# Editing a helical minibinder against a 3-hydroxyacyl-ACP dehydratase

The starting design was a 68-residue minibinder with two helices joined by a glycine-rich linker. It had no reliable placement on its target, a 3-hydroxyacyl-ACP dehydratase from Chitinophagaceae. All structures and binding changes described here were computed, and none was measured.

Target sequence: MLIENLYTLDSYTHEGNKIIAIITINAIHKIFAGHFPGQPVLPGVCQLQIVKEMLERGVGKPLLLSEAGVCKFLRMIDPEKTNLLTVTIDYNASAADIGCNAVISSGEVVYLKMNGNFKVLSLS

Starting sequence: SSSEREEFLELFRQQFIILKSEGRRIIERRRRGAGGDDEEEEEELEEEEANFYRLLKELIALIRFAAQ

Co-folded model of the target and the binder:
Amino acid sequence: MLIENLYTLDSYTHEGNKIIAIITINAIHKIFAGHFPGQPVLPGVCQLQIVKEMLERGVGKPLLLSEAGVCKFLRMIDPEKTNLLTVTIDYNASAADIGCNAVISSGEVVYLKMNGNFKVLSLS
Amino acid sequence: SSSEREEFLELFRQQFIILKSEGRRIIERRRRGAGGDDEEEEEELEEEEANFYRLLKELIALIRFAAQ
Repeated sequence: MLIENLYTLDSYTHEGNKIIAIITINAIHKIFAGHFPGQPVLPGVCQLQIVKEMLERGVGKPLLLSEAGVCKFLRMIDPEKTNLLTVTIDYNASAADIGCNAVISSGEVVYLKMNGNFKVLSLS
Repeated sequence: SSSEREEFLELFRQQFIILKSEGRRIIERRRRGAGGDDEEEEEELEEEEANFYRLLKELIALIRFAAQ
């Protein structure tokens, strides 16, 4: 459906409060037919969801984005030109609050810089 | 399906949080930056505004995709 099979996780490193993930975007995912015809672009909302999923994996708990700070989409990601992405997350956790700074890049090119606050879902 | 609908709603909720935060920041900077003589600050604000409209355009595209 929306982001199922959108990417594969190639590498995942979690040391301290730093996460480095390498992912490959599925350039033939159905979302690109609608976003945009003739010019595939990885939607910003998908980039944010990827960051959340990489953070959830490292924290080991489900998270909910509660507040966003700065979110800059510096360049469009054309998955036909750039499908190998590095997701770098630095976070801090205090009780049920997780603040994070994330960067999505490929080589020296930066596509996304963001900071946000997540809440740990405690309803288990 | 019900599960797909819930995934869309969560993505929309996240996009709204981002749009709300960016919109507030733009409004605050416009209000406090009355005068607008600083070229560097004006360029940054124009980039922030462009980023906001791009996020809004993406939200509209996602709504249309989900409505199919």

Each step edited the working design, the best so far, and was compared with it. Residues belong to the binder unless assigned to the target.

## Step 1: E22A

Glu22 in helix 1, which had no defined partner, was shortened to alanine. Predicted binding hardly moved, and the binder's placement stayed uncertain.

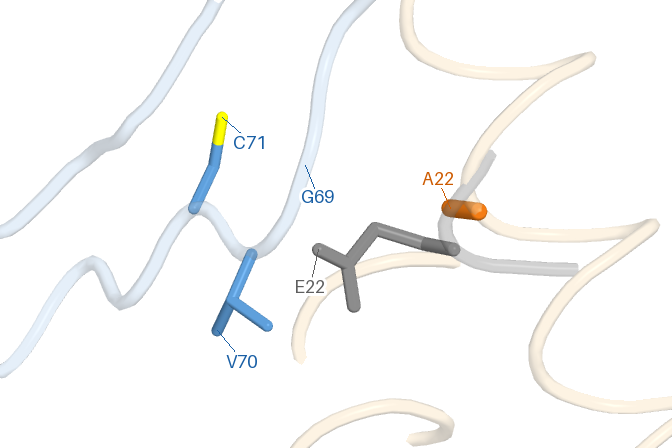
E22A near target Gly69, Val70 and Cys71, with the old side chain gray, the new one orange and target residues blue. Dashes in these pictures mark polar contacts in a single prediction; the text follows the consensus of the predictions, so the two can differ.

## Step 2: R25I

Arg25 in helix 1, also without assignable contacts, became isoleucine. The result was a predicted loss. No dependable pose emerged to explain it, though this site may prefer a flexible polar side chain.

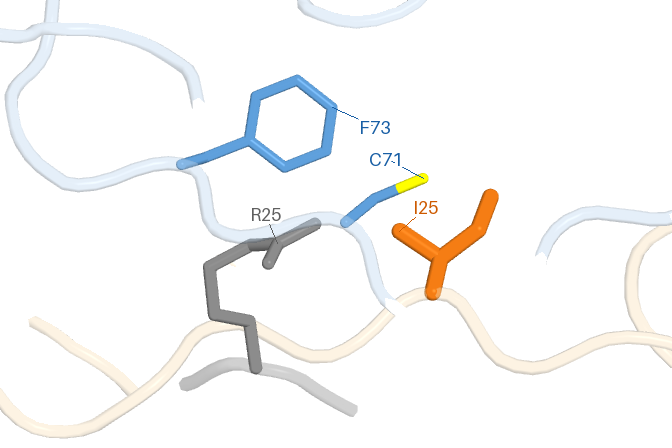
R25I near target Cys71 and Phe73, with the old binder laid onto the new pose.

## Step 3: E4D

Glu4, at the start of helix 1 and with no known partner, was shortened to aspartate, keeping its charge. Computed binding was essentially unchanged, and the pose remained unresolved.

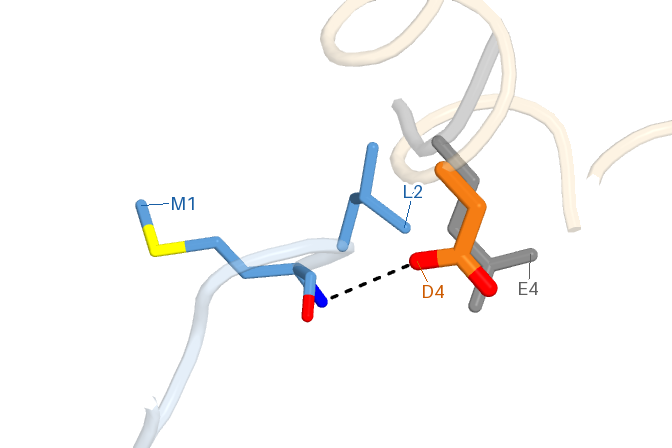
E4D beside target Met1 and Leu2.

## Step 4: E48D

The same shortening was applied in helix 2 to Glu48, whose contacts were undefined. It made little difference to predicted binding and did not settle the binder.

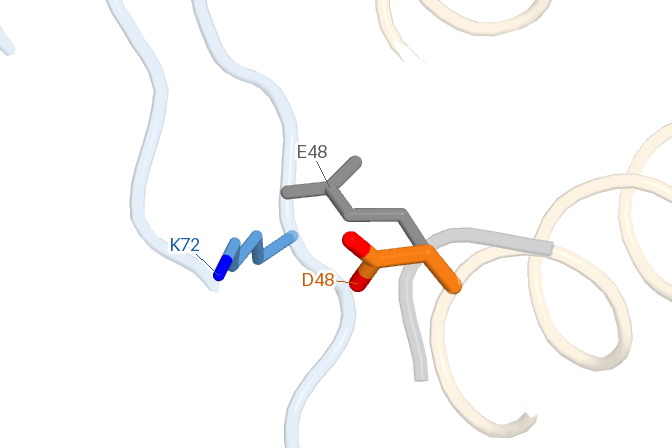
E48D beside target Lys72.

## Step 5: E58H

Histidine replaced Glu58 in helix 2, exchanging an acid of unknown contacts for a ring. Computed binding went down. Without a trustworthy pose, the cause was unclear.

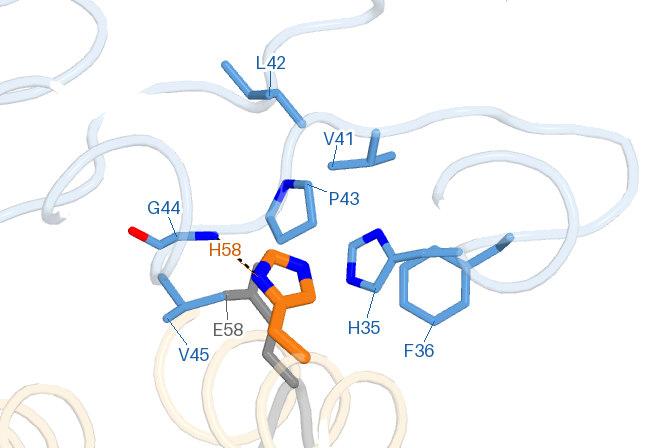
E58H with target His35, Phe36 and Val41 through Val45.

## Step 6: Q14E+E58K

Gln14 in helix 1 gained a negative charge while Glu58 had its charge reversed; neither had established partners. Predicted binding was weaker. The placement was still uncertain, and the loss could not be assigned to either edit alone.

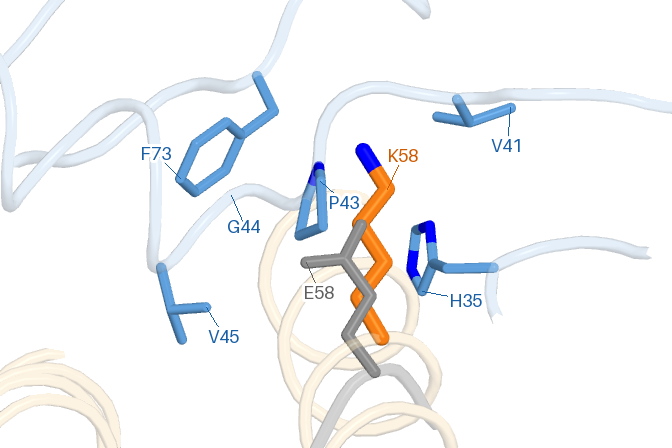
E58K near target His35, Pro43, Gly44 and Val45.

## Step 7: S21Y+F65M

Ser21 in helix 1 grew into tyrosine, and Phe65 in helix 2 became the more flexible methionine. Neither original residue had defined contacts. The pair left computed binding about level and the pose undetermined.

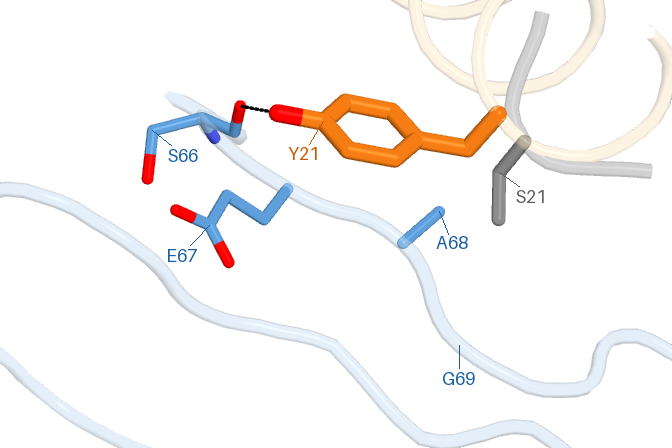
S21Y alongside target Ser66 through Gly69.

## Step 8: R25Q+E48D

Arg25 became neutral glutamine and Glu48 again became aspartate, both still without identifiable partners. There was no appreciable predicted change, and no reliable interface appeared.

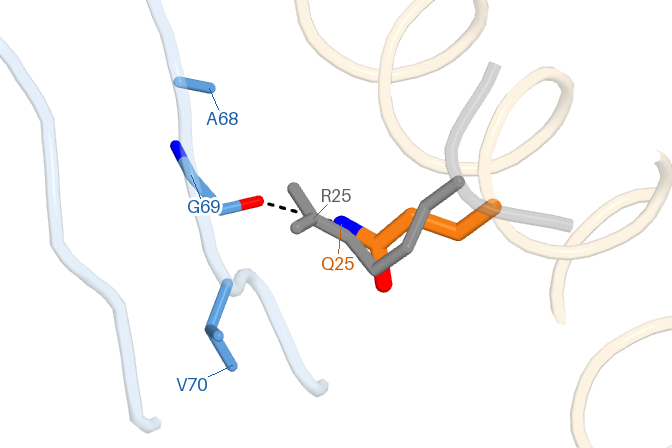
R25Q near target Ala68, Gly69 and Val70.

## Step 9: Q15T

Gln15 in helix 1, its contacts unknown, gave way to the shorter, branched threonine. Predicted binding stayed much the same, as did the doubt over placement.

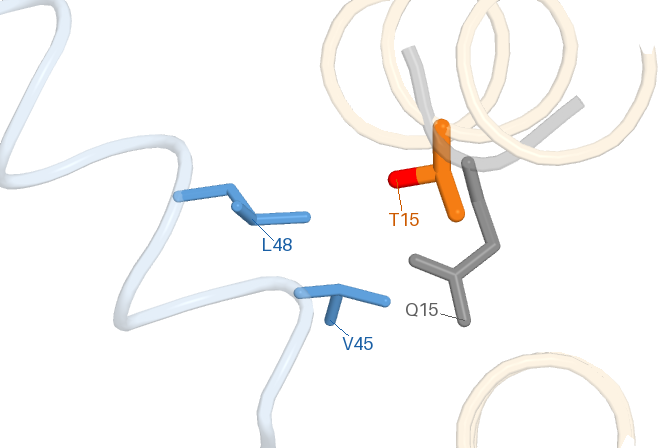
Q15T near target Val45 and Leu48.

## Step 10: R25Q

Glutamine now replaced Arg25 alone, in a design that still lacked defined contacts. Computed binding held steady, with the pose unresolved. Since glutamine was tolerated and isoleucine was not, polarity or flexibility may have mattered more than charge. The starting sequence remained the working design.

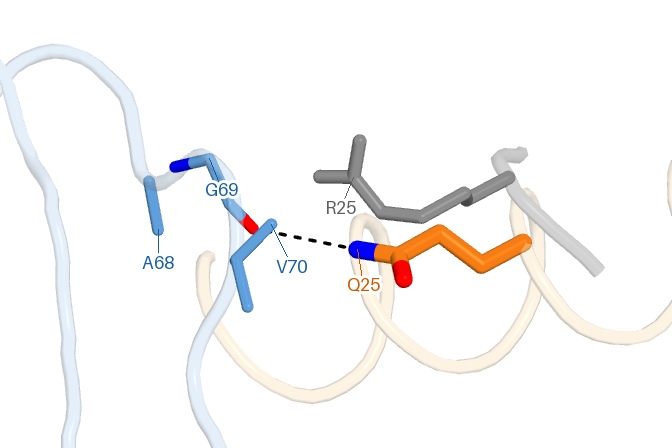
R25Q with target Ala68 through Val70.

## Step 11: N51Q

Asn51 in helix 2, with no assignable partner, was lengthened by one methylene to glutamine. This gave a predicted gain, and the binder took up a defined pose. Gln51 hydrogen-bonded to the backbone of target Cys71 and Phe73 and rested against Phe73. An amide can both donate and accept hydrogen bonds, and the extra length probably let it reach this strand's backbone. N51Q was carried forward.

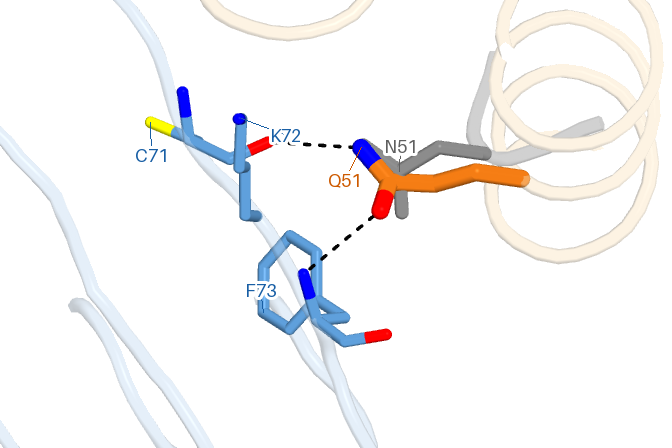
N51Q beside target Cys71, Lys72 and Phe73.

## Step 12: E10P

Glu10 in helix 1, which formed a salt bridge with target Lys52, became proline. Predicted binding was weaker. Pro10 touched target Leu2 instead, while Glu4 left target Met1, Ile17 left target Ala68, and Ser21 lost its hydrogen bond to the backbone of target Gly69. Besides removing the charge pair, proline likely distorted the helix, since it lacks a backbone NH.

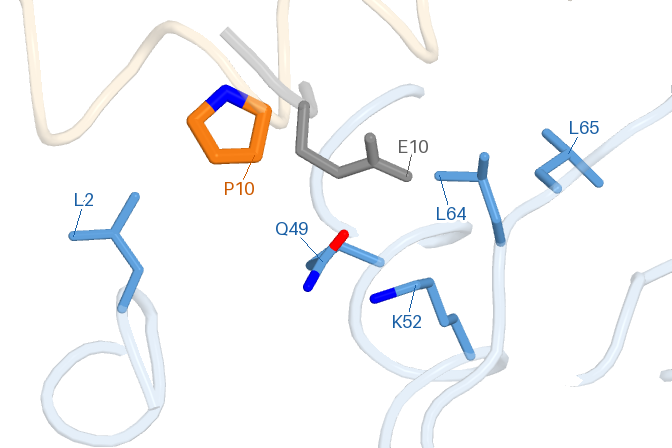
E10P with target Leu2, Gln49, Lys52, Leu64 and Leu65.

## Step 13: L55I

Leu55 in helix 2 lay against target Phe73 and was changed to its isomer, isoleucine. Computed binding fell. Ile55 still met that ring, and Glu7 gained a hydrogen bond to the backbone of target Leu2, but Lys57 lost contact with target Phe36. Branching closer to the backbone may have nudged the helix.

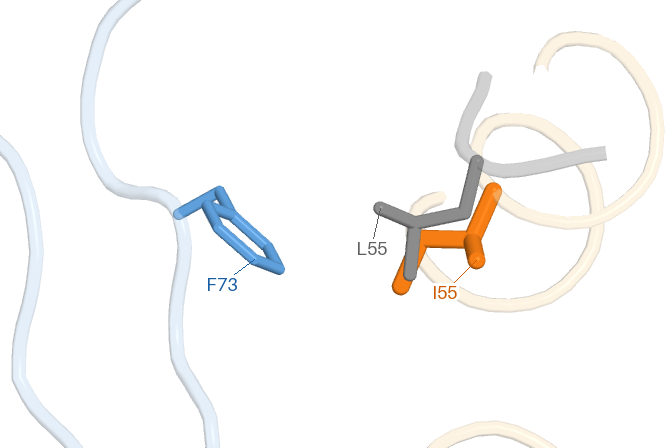
L55I next to target Phe73.

## Step 14: E58P

Proline replaced Glu58, which now packed against target His35 and Pro43 and hydrogen-bonded to the backbone of target Gly44. A large predicted loss followed, and the binder could no longer be placed reliably. Proline cannot make that side-chain hydrogen bond, and it probably also disturbed helix 2.

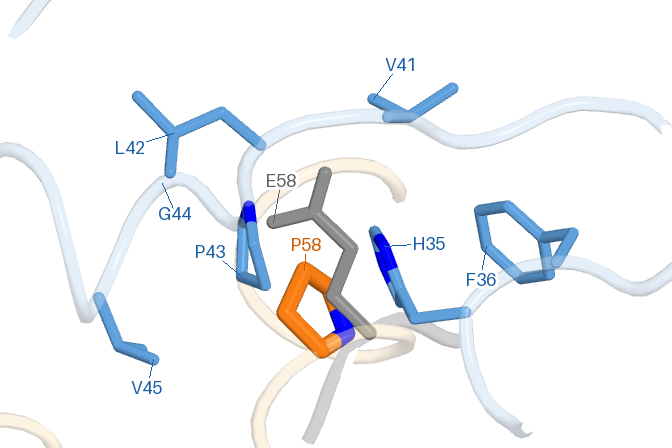
E58P with target His35, Phe36 and Val41 through Val45.

## Step 15: R54K

Arg54 in helix 2, which only grazed target Phe73 and Met76, became lysine. Computed binding went down. Lys54 lay against target Met76 and Glu7 bonded to the backbone of target Leu2, but Glu58 lost its contact with target Pro43. Arginine may have helped position Glu58, one turn away, although the contacts did not establish this.

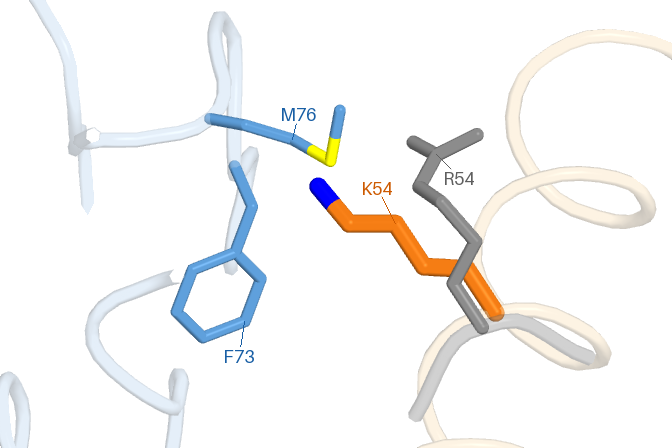
R54K near target Phe73 and Met76.

## Step 16: L62I

Leu62 in helix 2, in contact with target Ile31, was exchanged for isoleucine. Predicted binding weakened, and the pose became uncertain. As at position 55, a β-branched side chain may have fitted less well despite being equally hydrophobic.

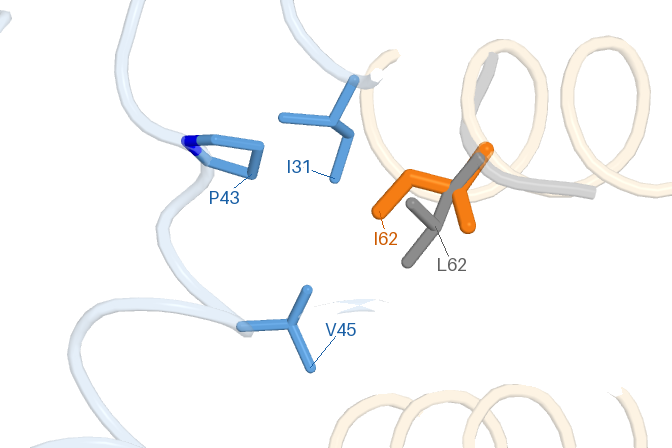
L62I among target Ile31, Pro43 and Val45.

## Step 17: E58L

Leucine took the place of Glu58, the partner of target His35, Pro43 and Gly44. Computed binding dropped sharply, and the defined pose was lost. Leucine suits helices, so helix disruption was an unlikely explanation. Every variant with histidine, lysine, proline or leucine here fared worse, suggesting that the site needed a carboxylate to accept a hydrogen bond from the target backbone.

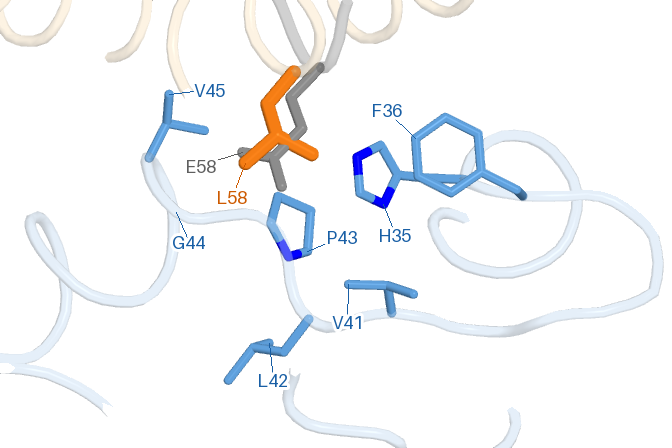
E58L with target His35, Phe36 and Val41 through Val45.

## Step 18: F8L+I18L

Two helix 1 residues became leucine: Phe8, which had no consistent target contact, and Ile18, which touched target Leu48 and Ala68. Predicted binding was stronger. Leu8 met target Leu2, while Leu18 kept target Leu48 and traded target Ala68 for Cys71 and Phe73.

Elsewhere, Glu7 gained a hydrogen bond to the backbone of target Leu2, and Ala61 reached target His35. Glu4 left target Met1, Leu55 left target Phe73, and Glu22 lost a hydrogen bond to the backbone of target Cys71. A better hydrophobic fit was the likely reason for the gain, though neither edit was tested alone. Both joined N51Q in the working design.

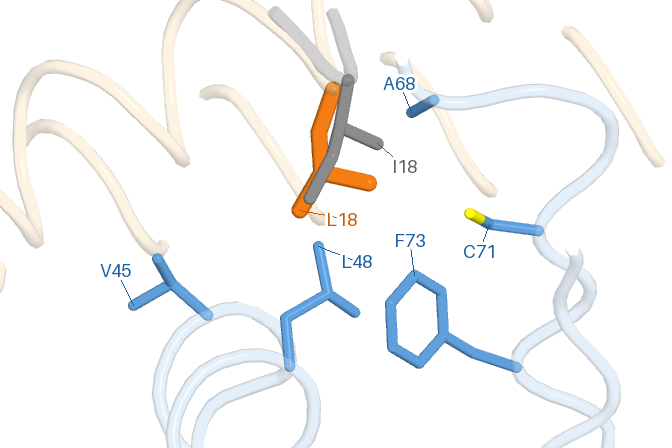
I18L among target Val45, Leu48, Ala68, Cys71 and Phe73.

## Step 19: Q14I

Gln14 in helix 1, which hydrogen-bonded to target Gln49 and touched target Leu65, became isoleucine. Computed binding went up. Ile14 packed against target Val45, Leu48, Gln49 and Leu65. Covering this largely nonpolar patch between a helix and a strand apparently outweighed the lost hydrogen bond. Q14I was kept.

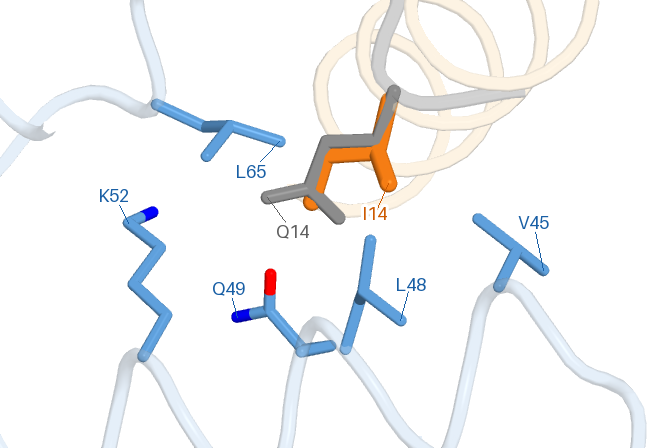
Q14I with target Val45, Leu48, Gln49, Lys52 and Leu65.

## The final design

The best design carried F8L+Q14I+I18L+N51Q. Its predicted binding was far stronger than that of the start, and its interface was modelled with confidence.

Final sequence: SSSEREELLELFRIQFILLKSEGRRIIERRRRGAGGDDEEEEEELEEEEAQFYRLLKELIALIRFAAQ

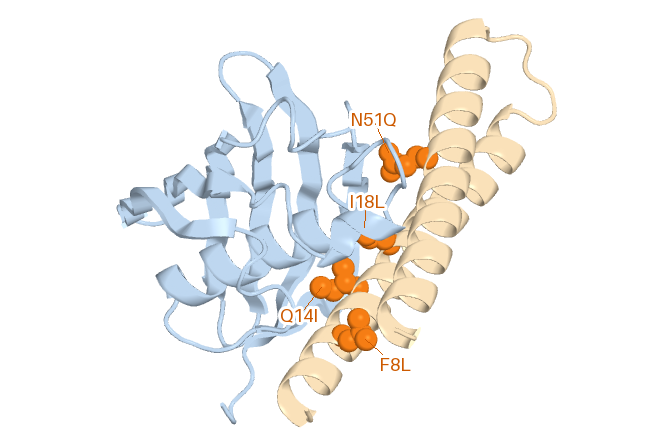
The final complex, with the target pale blue, the binder pale orange and side chains that differ from the start as orange spheres.

## What this target wants from a binder

The predictions favored a hydrophobic center supplied by helix 1. Leu11, Ile14 and Leu18 together covered target Ile3, Val45, Leu48, Leu65, Cys71 and Phe73, with Ile17 over target Ala68. Leu8 and, from helix 2, Phe65 met target Leu2. Of these, only the choice of Ile14 was tested in isolation.

Around that center, they favored polar side chains that reach the target backbone, above all glutamine at 51 for target Cys71 and Phe73, and glutamate at 58 for target Gly44. Glu7, Arg13, Ser21 and Arg25 also bonded to the target backbone, while Glu10 and Arg24 formed salt bridges with target Lys52 and Glu67, respectively.

The predictions disfavored replacing Glu58, putting proline at either helical site tried, using lysine at 54, and using isoleucine at 25, 55 or 62. Isoleucine suited position 14, so side-chain shape had to be judged site by site. The neutral edits were all made before a pose was established, and gave little evidence that those positions could be changed freely.